User: What is the target, and how does the starting design sit on it?

Target: MFKFGKKVNNKLLSLITLLPKNGEVLDLGSGLGANNIFLAKQGFKIACLDKDKEVIKRLKKAYPNINAVEKDILKFNFQEKKYNLVLALNVLHFFNSKDIKLIINNILRSLKKDGLFYLQVFSTKDSGYNKFLKSAKETEKNTFYSEKMRSFMHFFRKEELIKFFSKNRILEIEEKILKDSHPPRGKHKHAIIRILVRK

Starting 85-residue minibinder: GLSSSDDETDIDFPDDVMKEIEDFLKEYLALADEAKKEGDKEMIPKVEEGNKDYVKLVQKVAKDPNPDAEDVKRQLQKILDKILN

Backbone model:
Amino acid sequence: MFKFGKKVNNKLLSLITLLPKNGEVLDLGSGLGANNIFLAKQGFKIACLDKDKEVIKRLKKAYPNINAVEKDILKFNFQEKKYNLVLALNVLHFFNSKDIKLIINNILRSLKKDGLFYLQVFSTKDSGYNKFLKSAKETEKNTFYSEKMRSFMHFFRKEELIKFFSKNRILEIEEKILKDSHPPRGKHKHAIIRILVRK
Amino acid sequence: GLSSSDDETDIDFPDDVMKEIEDFLKEYLALADEAKKEGDKEMIPKVEEGNKDYVKLVQKVAKDPNPDAEDVKRQLQKILDKILN
């Protein structure tokens, strides 16, 4: 087994029992994470995207049954009605609002009937939000461009996501404030929103 | 680079505990698939109850700082036994 990520998302462990045996899964932006490896071990048909060529090369070699694709999510060809599950964990907050809408619409079209979309993103309650307000240009509401990161950062509101998926069945939505267990403690308050949607 | 300890949403189970969960899930998914395909009116609700029991167990084990793999295996086997009986 490759020695990449070892931690599996706790909600993924819970939702996996909702999937059909040998279901089709698309994992966006976490090609070296434990989640796609865990799902592959369970017999799911996994496709995963990563822009890093070396990540994709290593994944193909170690786990040839995973369909690893070197691709920008904005350029990926989302096949219609293909997946039982699409994962987008800690990836969509790196885009502006227009691109987020485009990506989500593509994801929803790519889901089979009763397919699941599991999304996790940074919340406006994340301590980074106030830091960006003070030090970066807000290019649109709750969206900043970081020259250091050379990417956007969009902080989500719970209400924004509820409205986004108003025509879908929201099985679960949670805004959660996480404590940073690494020193220096109390200086980083991560806040996320995670949402599980059924098409 | 991944931070392993600052994210309550991700779990690093001991390898032996994770193996028991993986083994259970393979069996569970097979039982659920068979019940659905055959329209087994008696097994489908047992599979659904097993799902609820599984979710509760995983949440409990995730909060345990020192989970015992044999205990986890025993509890997972109880879930399977209920589905099959």
């Amino acid at each position: 087994m490759f020695k990449f990520g070892k931690k599996v998302n706790n909600k993924l462990l819970s939702l996996i029992t909702l999937l059909p045996k040998n279901g089709e899964v698309l994992d966006l932006g976490s090609g070296l994470g434990a989640n796609n490896i865990f799902l592959a071990k369970q017999g799911f048909k996994i496709a995963c995207l990563d822009k890093d060529k070396e990540v994709i090369k290593r994944l193909k070699k170690a786990y040839p049954n995973i369909n690893a694709v070197e691709k920008d999510i904005l350029k990926f060809n989302f096949q219609e009605k293909k997946y039982n599950l699409v994962l987008a964990l800690n990836v969509l907050h790196f885009f502006n609002s227009k691109d987020i809408k485009l990506i989500i619409n593509n994801i929803l079209r790519s889901l089979k009937k009763d397919g699941l979309f599991y999304l996790q993103v940074f919340s406006t309650k994340d301590s980074g939000y106030n830091k960006f307000l003070k030090s970066a240009k807000e290019t649109e509401k709750n969206t900043f461009y970081s020259e250091k990161m050379r990417s956007f950062m969009h902080f989500f509101r719970k209400e924004e996501l509820i409205k986004f998926f108003s025509k879908n069945r929201i099985l679960e939505i949670e805004e959660k404030i996480l404590k940073d267990s690494h020193p220096p403690r109390g200086k980083h308050k991560h806040a996320i929103i995670r949402i599980l949607v059924r098409k | 680079g991944l931070s392993s300890s600052d994210d309550e949403t991700d779990i690093d189970f001991p390898d032996d505990v994770m193996k028991e969960i993986e083994d259970f899930l393979k069996e569970y998914l097979a039982l659920a698939d068979e019940a659905k395909k055959e329209g087994d009116k008696e097994m489908i609700p047992k599979v659904e109850e097993g799902n609820k029991d599984y979710v509760k167990l995983v949440q409990k084990v995730a909060k345990d700082p020192n989970p015992d793999a044999e205990d986890v295996k025993r509890q997972l086997q109880k879930i399977l036994d209920k589905i099959l009986n």

Model: The target is a methyltransferase domain-containing protein from candidate phyla bacteria. The binder's acidic N-terminal loop runs along target K7 to N10, while two binder helices cover target L13 to T17 and nearby F38, Q42 and F44. All structures and effects on binding here are computed estimates, not measurements.

User: The first trial is D10L/D33E. Binder D10 touches target K7, and D33 touches target K21. How does affinity compare?

Model: Predicted affinity is comparable, so the starting design remains the incumbent. Both contacts persist, and binder I11 also reaches target L13.

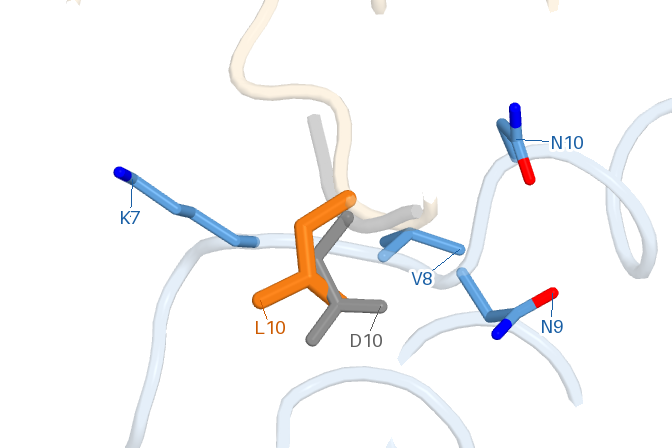
D10L near target K7 and V8, with the old side chain gray, the new one orange and target residues blue. Only one of the repeated predictions is pictured each time, with dashes for its possible hydrogen bonds; the text follows the consensus of the predictions, so the two can differ.

User: What does T9I do? Binder T9 shares a backbone hydrogen bond with target N10 and rests against target I192.

Model: It impairs predicted binding, and no reliable pose emerges. Isoleucine is larger and lacks threonine's hydroxyl, so it may fit poorly beside that backbone pairing.

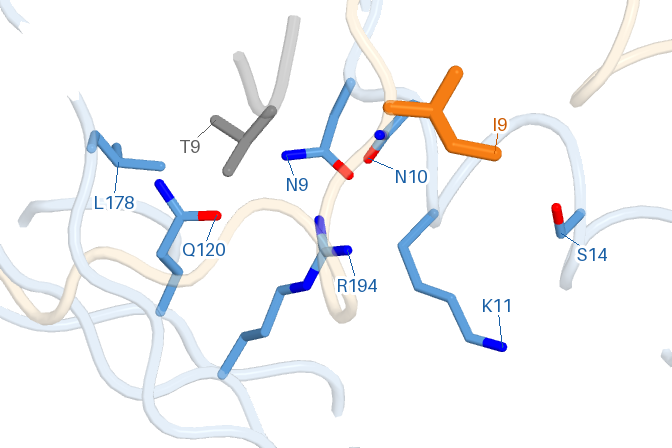
T9I overlaid on the earlier pose, near target N10, L178 and R194.

User: Does S4Q/E8D loosen the hold? Binder S4 has no steady partner, while E8 hydrogen-bonds to target N10 through its backbone and forms a salt bridge with target K176.

Model: No, the predicted hold is about the same, and the incumbent stays. Q4 grazes target N90, and the shorter D8 only brushes target N10, K176, L178 and K179, suggesting the salt bridge is dispensable.

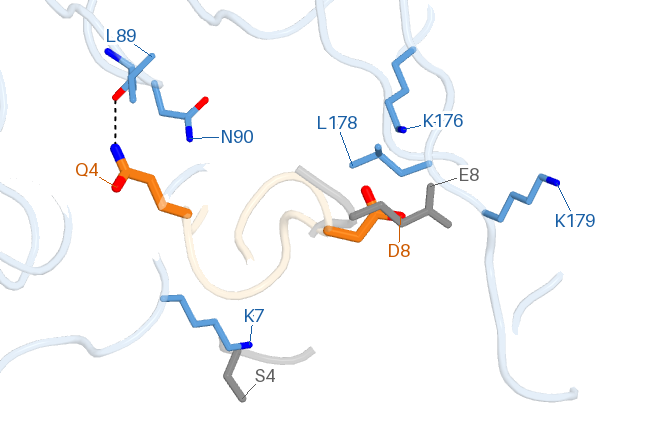
S4Q/E8D near target N90, K176 and K179.

User: Does E22L destabilise the complex? Binder E22 lies against target F38, with a salt bridge to K41 and a backbone hydrogen bond to Q42.

Model: Yes, it is predicted to be far less stable, with no dependable pose. Leucine could cover an aromatic ring, but probably suits the polar neighbours poorly.

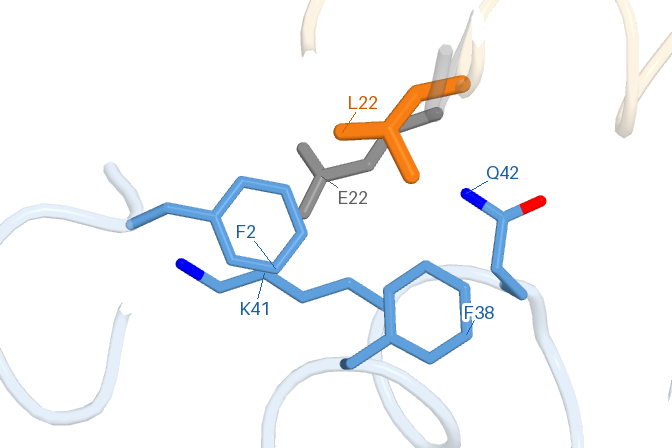
E22L near target F38, K41 and Q42.

User: Binder L25 nestles among target I16, F38 and Q42. How does affinity compare with L25Y?

Model: Predicted affinity is much lower, and the binder cannot be placed confidently. This largely hydrophobic recess may have no room for a ring and its hydroxyl.

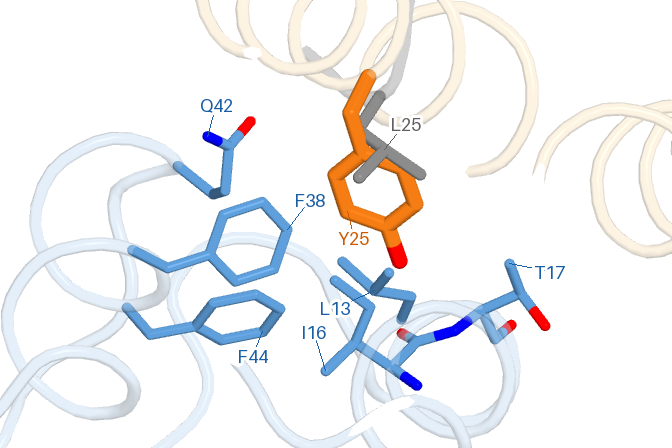
L25Y near target I16, F38 and Q42.

User: What does D12E do? Binder D12 contacts target K7.

Model: It enhances predicted binding and gives a new incumbent. E12 reaches both target K6 and K7, and binder D10 adds target V8. The extra methylene plausibly brings the acid within range of both lysines.

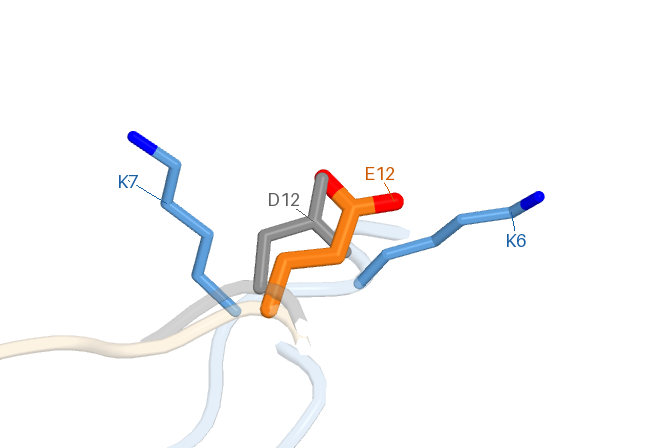
D12E beside target K6 and K7.

User: Does D33V/V55S loosen the hold? Binder D33 meets target K21, and V55 sits against target S14.

Model: Yes, the predicted hold is much looser, so both are dropped. V33 still meets the lysine, but S55 scarcely reaches target S14. Lost packing at 55 or lost polarity at 33 could be responsible.

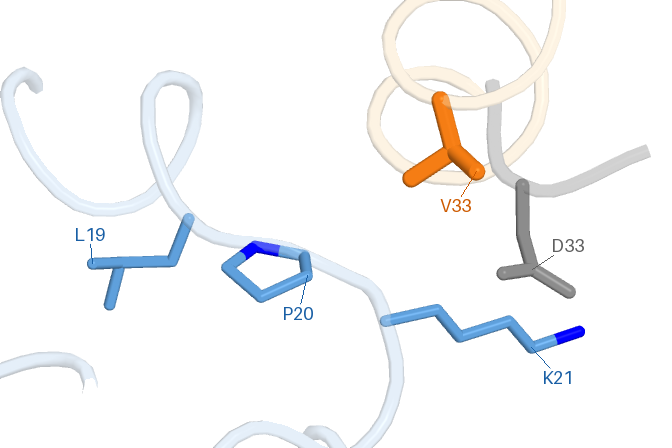
D33V near target P20 and K21.

User: Does E22A/V55T destabilise the complex? In the incumbent, binder E22 leans on target F38, and V55 on target S14.

Model: Yes, modelled stability falls. T55 keeps its contact, while A22 only skims target F38 and Q42. Binder K26 gains contacts with target K41 and Q42, apparently too little to compensate. Alanine may be too short, though threonine's polarity could also contribute.

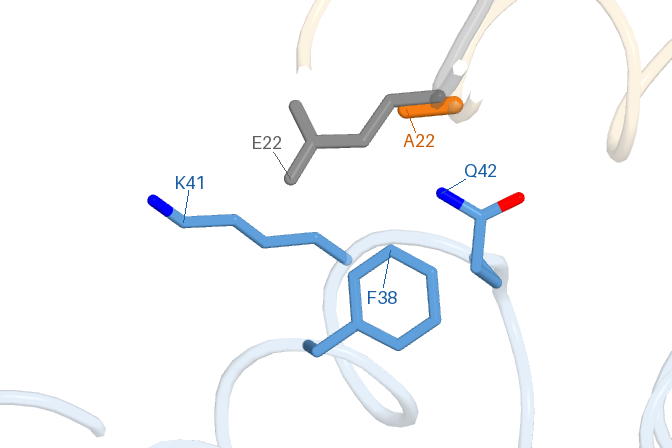
E22A near target F38, K41 and Q42.

User: How does affinity compare with E12R/L29V? Binder E12 touches target K6 and K7, and L29 touches target F44.

Model: Predicted affinity is far lower, without a trustworthy pose. Arginine may be repelled by the lysines, and valine may fall short of the ring. The trial cannot separate these effects.

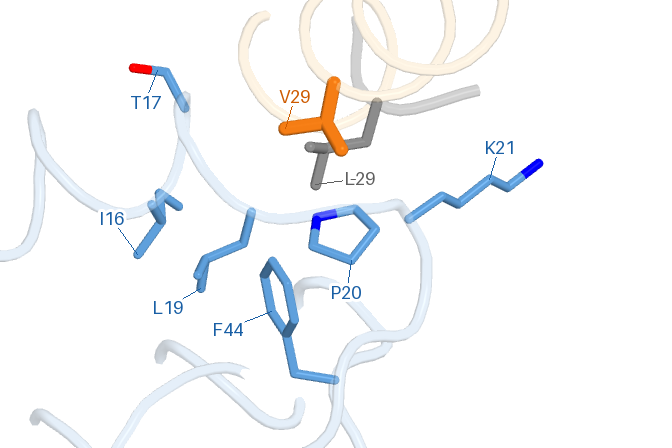
L29V near target I16, T17 and F44.

User: What does D7N do? In the incumbent, binder D7 forms a salt bridge with target K176.

Model: It leaves predicted binding essentially unchanged and is not kept. N7 has no steady partner, so this charge pair seems to contribute little.

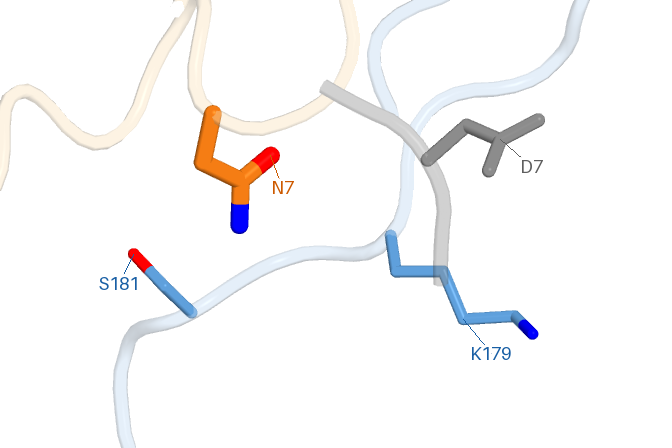
D7N near target K179 and S181, with the earlier binder overlaid on the new pose.

User: Does L25Q/N51L loosen the hold? Binder L25 contacts target I16, F38 and Q42, while N51 hydrogen-bonds to target T17.

Model: Yes, the modelled hold is far weaker and the pose uncertain. Glutamine brings an amide to a hydrophobic spot, and leucine cannot make the hydrogen bond. Either might matter.

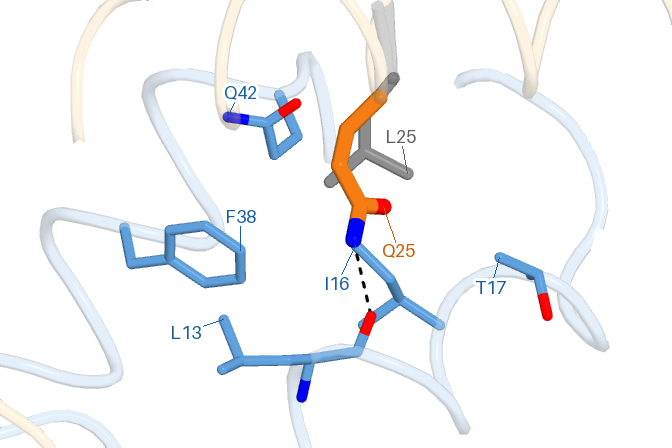
L25Q near target I16, F38 and Q42.

User: Does D6P/Y54S destabilise the complex? Binder D6 has no regular contact, while Y54 rests on target T17 and hydrogen-bonds to the backbone of target L13.

Model: Yes, predicted stability drops sharply. P6 meets target L178 and H190, but S54 has no steady partner and binder V58 loses target L13. Removing the tyrosine is a plausible cause, although proline also constrains the loop.

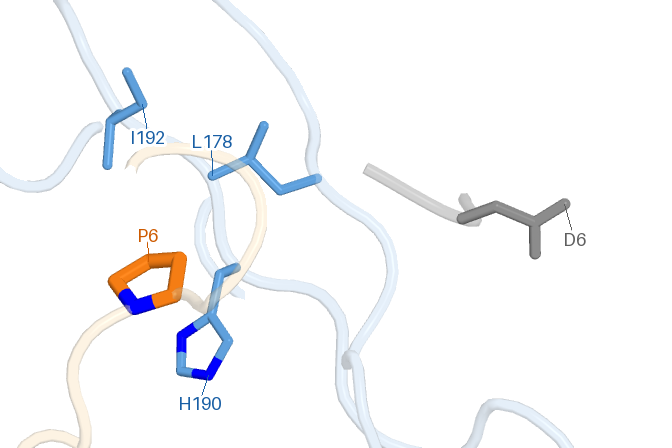
D6P near target L178 and H190, with the earlier binder overlaid on the new pose.

User: Binder M18 lies against target F38, and L29 against target F44. How does affinity compare with M18H/L29K?

Model: Predicted affinity is much lower, with no convincing pose. Both substitutions put polar groups beside phenylalanines, which may spoil hydrophobic packing, but neither is tested alone.

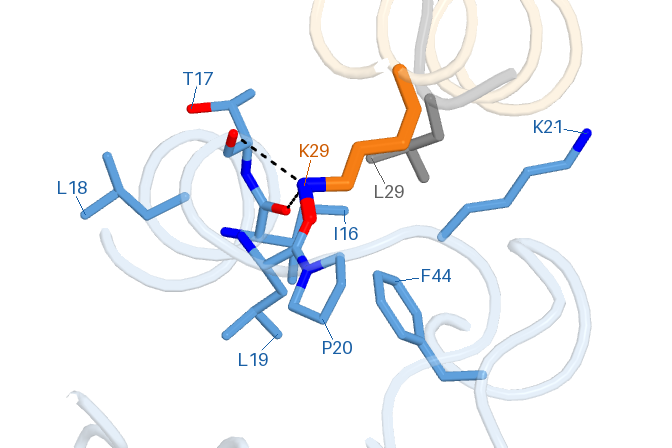
L29K near target I16, K21 and F44.

User: What does Y28F/D33N do? Binder Y28 touches target T17, and D33 touches target K21.

Model: It leaves predicted binding about level, so the incumbent stands. Both contacts survive, suggesting that neither the hydroxyl nor the charge is essential.

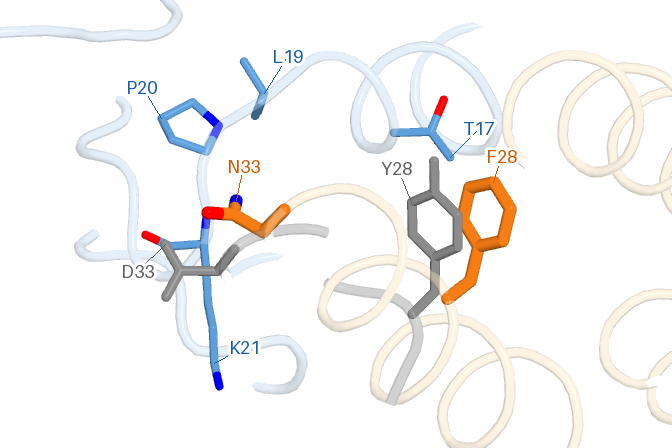
Y28F/D33N near target T17 and K21.

User: Does I11V/Y28F loosen the hold? Binder I11 pairs its backbone with target V8 and touches target N10, while Y28 rests on target T17.

Model: No, the predicted hold tightens, and both join the incumbent. V11 keeps the backbone bond but loses target N10, and F28 stays on target T17. Other contacts also fall away, so the interface does not explain the gain. The earlier neutral pair containing Y28F hints at I11V without isolating it.

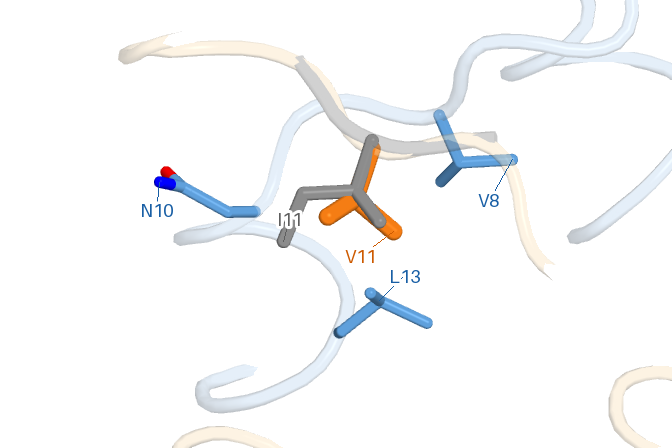
I11V near target V8, N10 and L13.

User: Does N51R/A62I destabilise the complex? Binder N51 hydrogen-bonds to target T17, and A62 has no steady contact.

Model: No, the complex is predicted to be far more stable, and both are carried forward. R51 trades the hydrogen bond for packing against target T17 and L18, while I62 brushes target N10 and L13. The larger side chains may cover more of the target helix, though their separate shares are unknown.

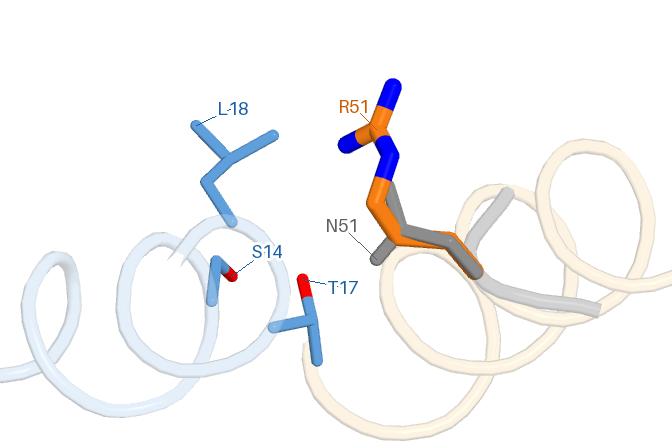
N51R near target S14, T17 and L18.

User: How does affinity compare with S4G/T9I? Binder S4 now grazes target N90 and F122, while T9 still pairs with target N10 and touches I192.

Model: Predicted affinity is far lower, and the pose shifts. G4 has no steady contact, and I9 gives up its backbone pairing to lie against target L178 and R194. Binder L2 and E8 also lose contacts. This fits the setback from T9I alone, though glycine's flexibility may add to it.

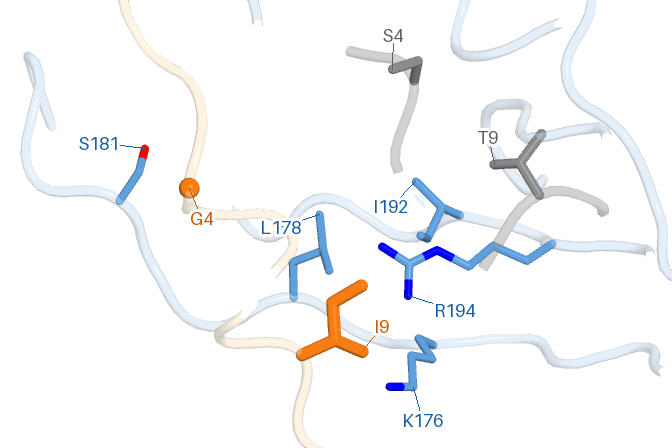
S4G/T9I near target L178, I192 and R194, with the earlier binder overlaid on the new pose.

User: Which design comes out best overall?

Model: The one carrying I11V/D12E/Y28F/N51R/A62I, which has a confidently modelled interface and far better predicted binding than the start.

Final sequence: GLSSSDDETDVEFPDDVMKEIEDFLKEFLALADEAKKEGDKEMIPKVEEGRKDYVKLVQKVIKDPNPDAEDVKRQLQKILDKILN

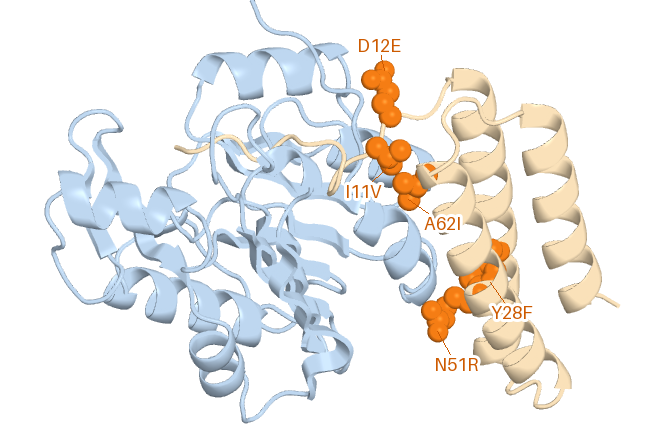
The final complex, with the target pale blue, the binder pale orange and substituted side chains as orange spheres.

User: What does this target want from a binder?

Model: In the binder's loop, the predictions favor backbone pairing with target V8 and N10, using valine at 11 and threonine at 9, plus glutamate at 12 beside target K6 and K7.

On the first helix, they favor leucine at 25 against target I16 and F38, and glutamate at 22, whose length and polarity may matter more than its salt bridge, which the final design lacks. Paired substitutions tentatively support hydrophobic M18 and L29 and an aromatic at 28. On the second helix, with the same caution, they favor Y54, V55, long R51 and hydrophobic I62 along target N10 to L18.

The predictions argue against isoleucine at 9, leucine at 22 and tyrosine at 25. Less certainly, they discourage positive charge at 12, polar groups at 18, 25 and 29, and smaller side chains at 22, 29, 54 and 55.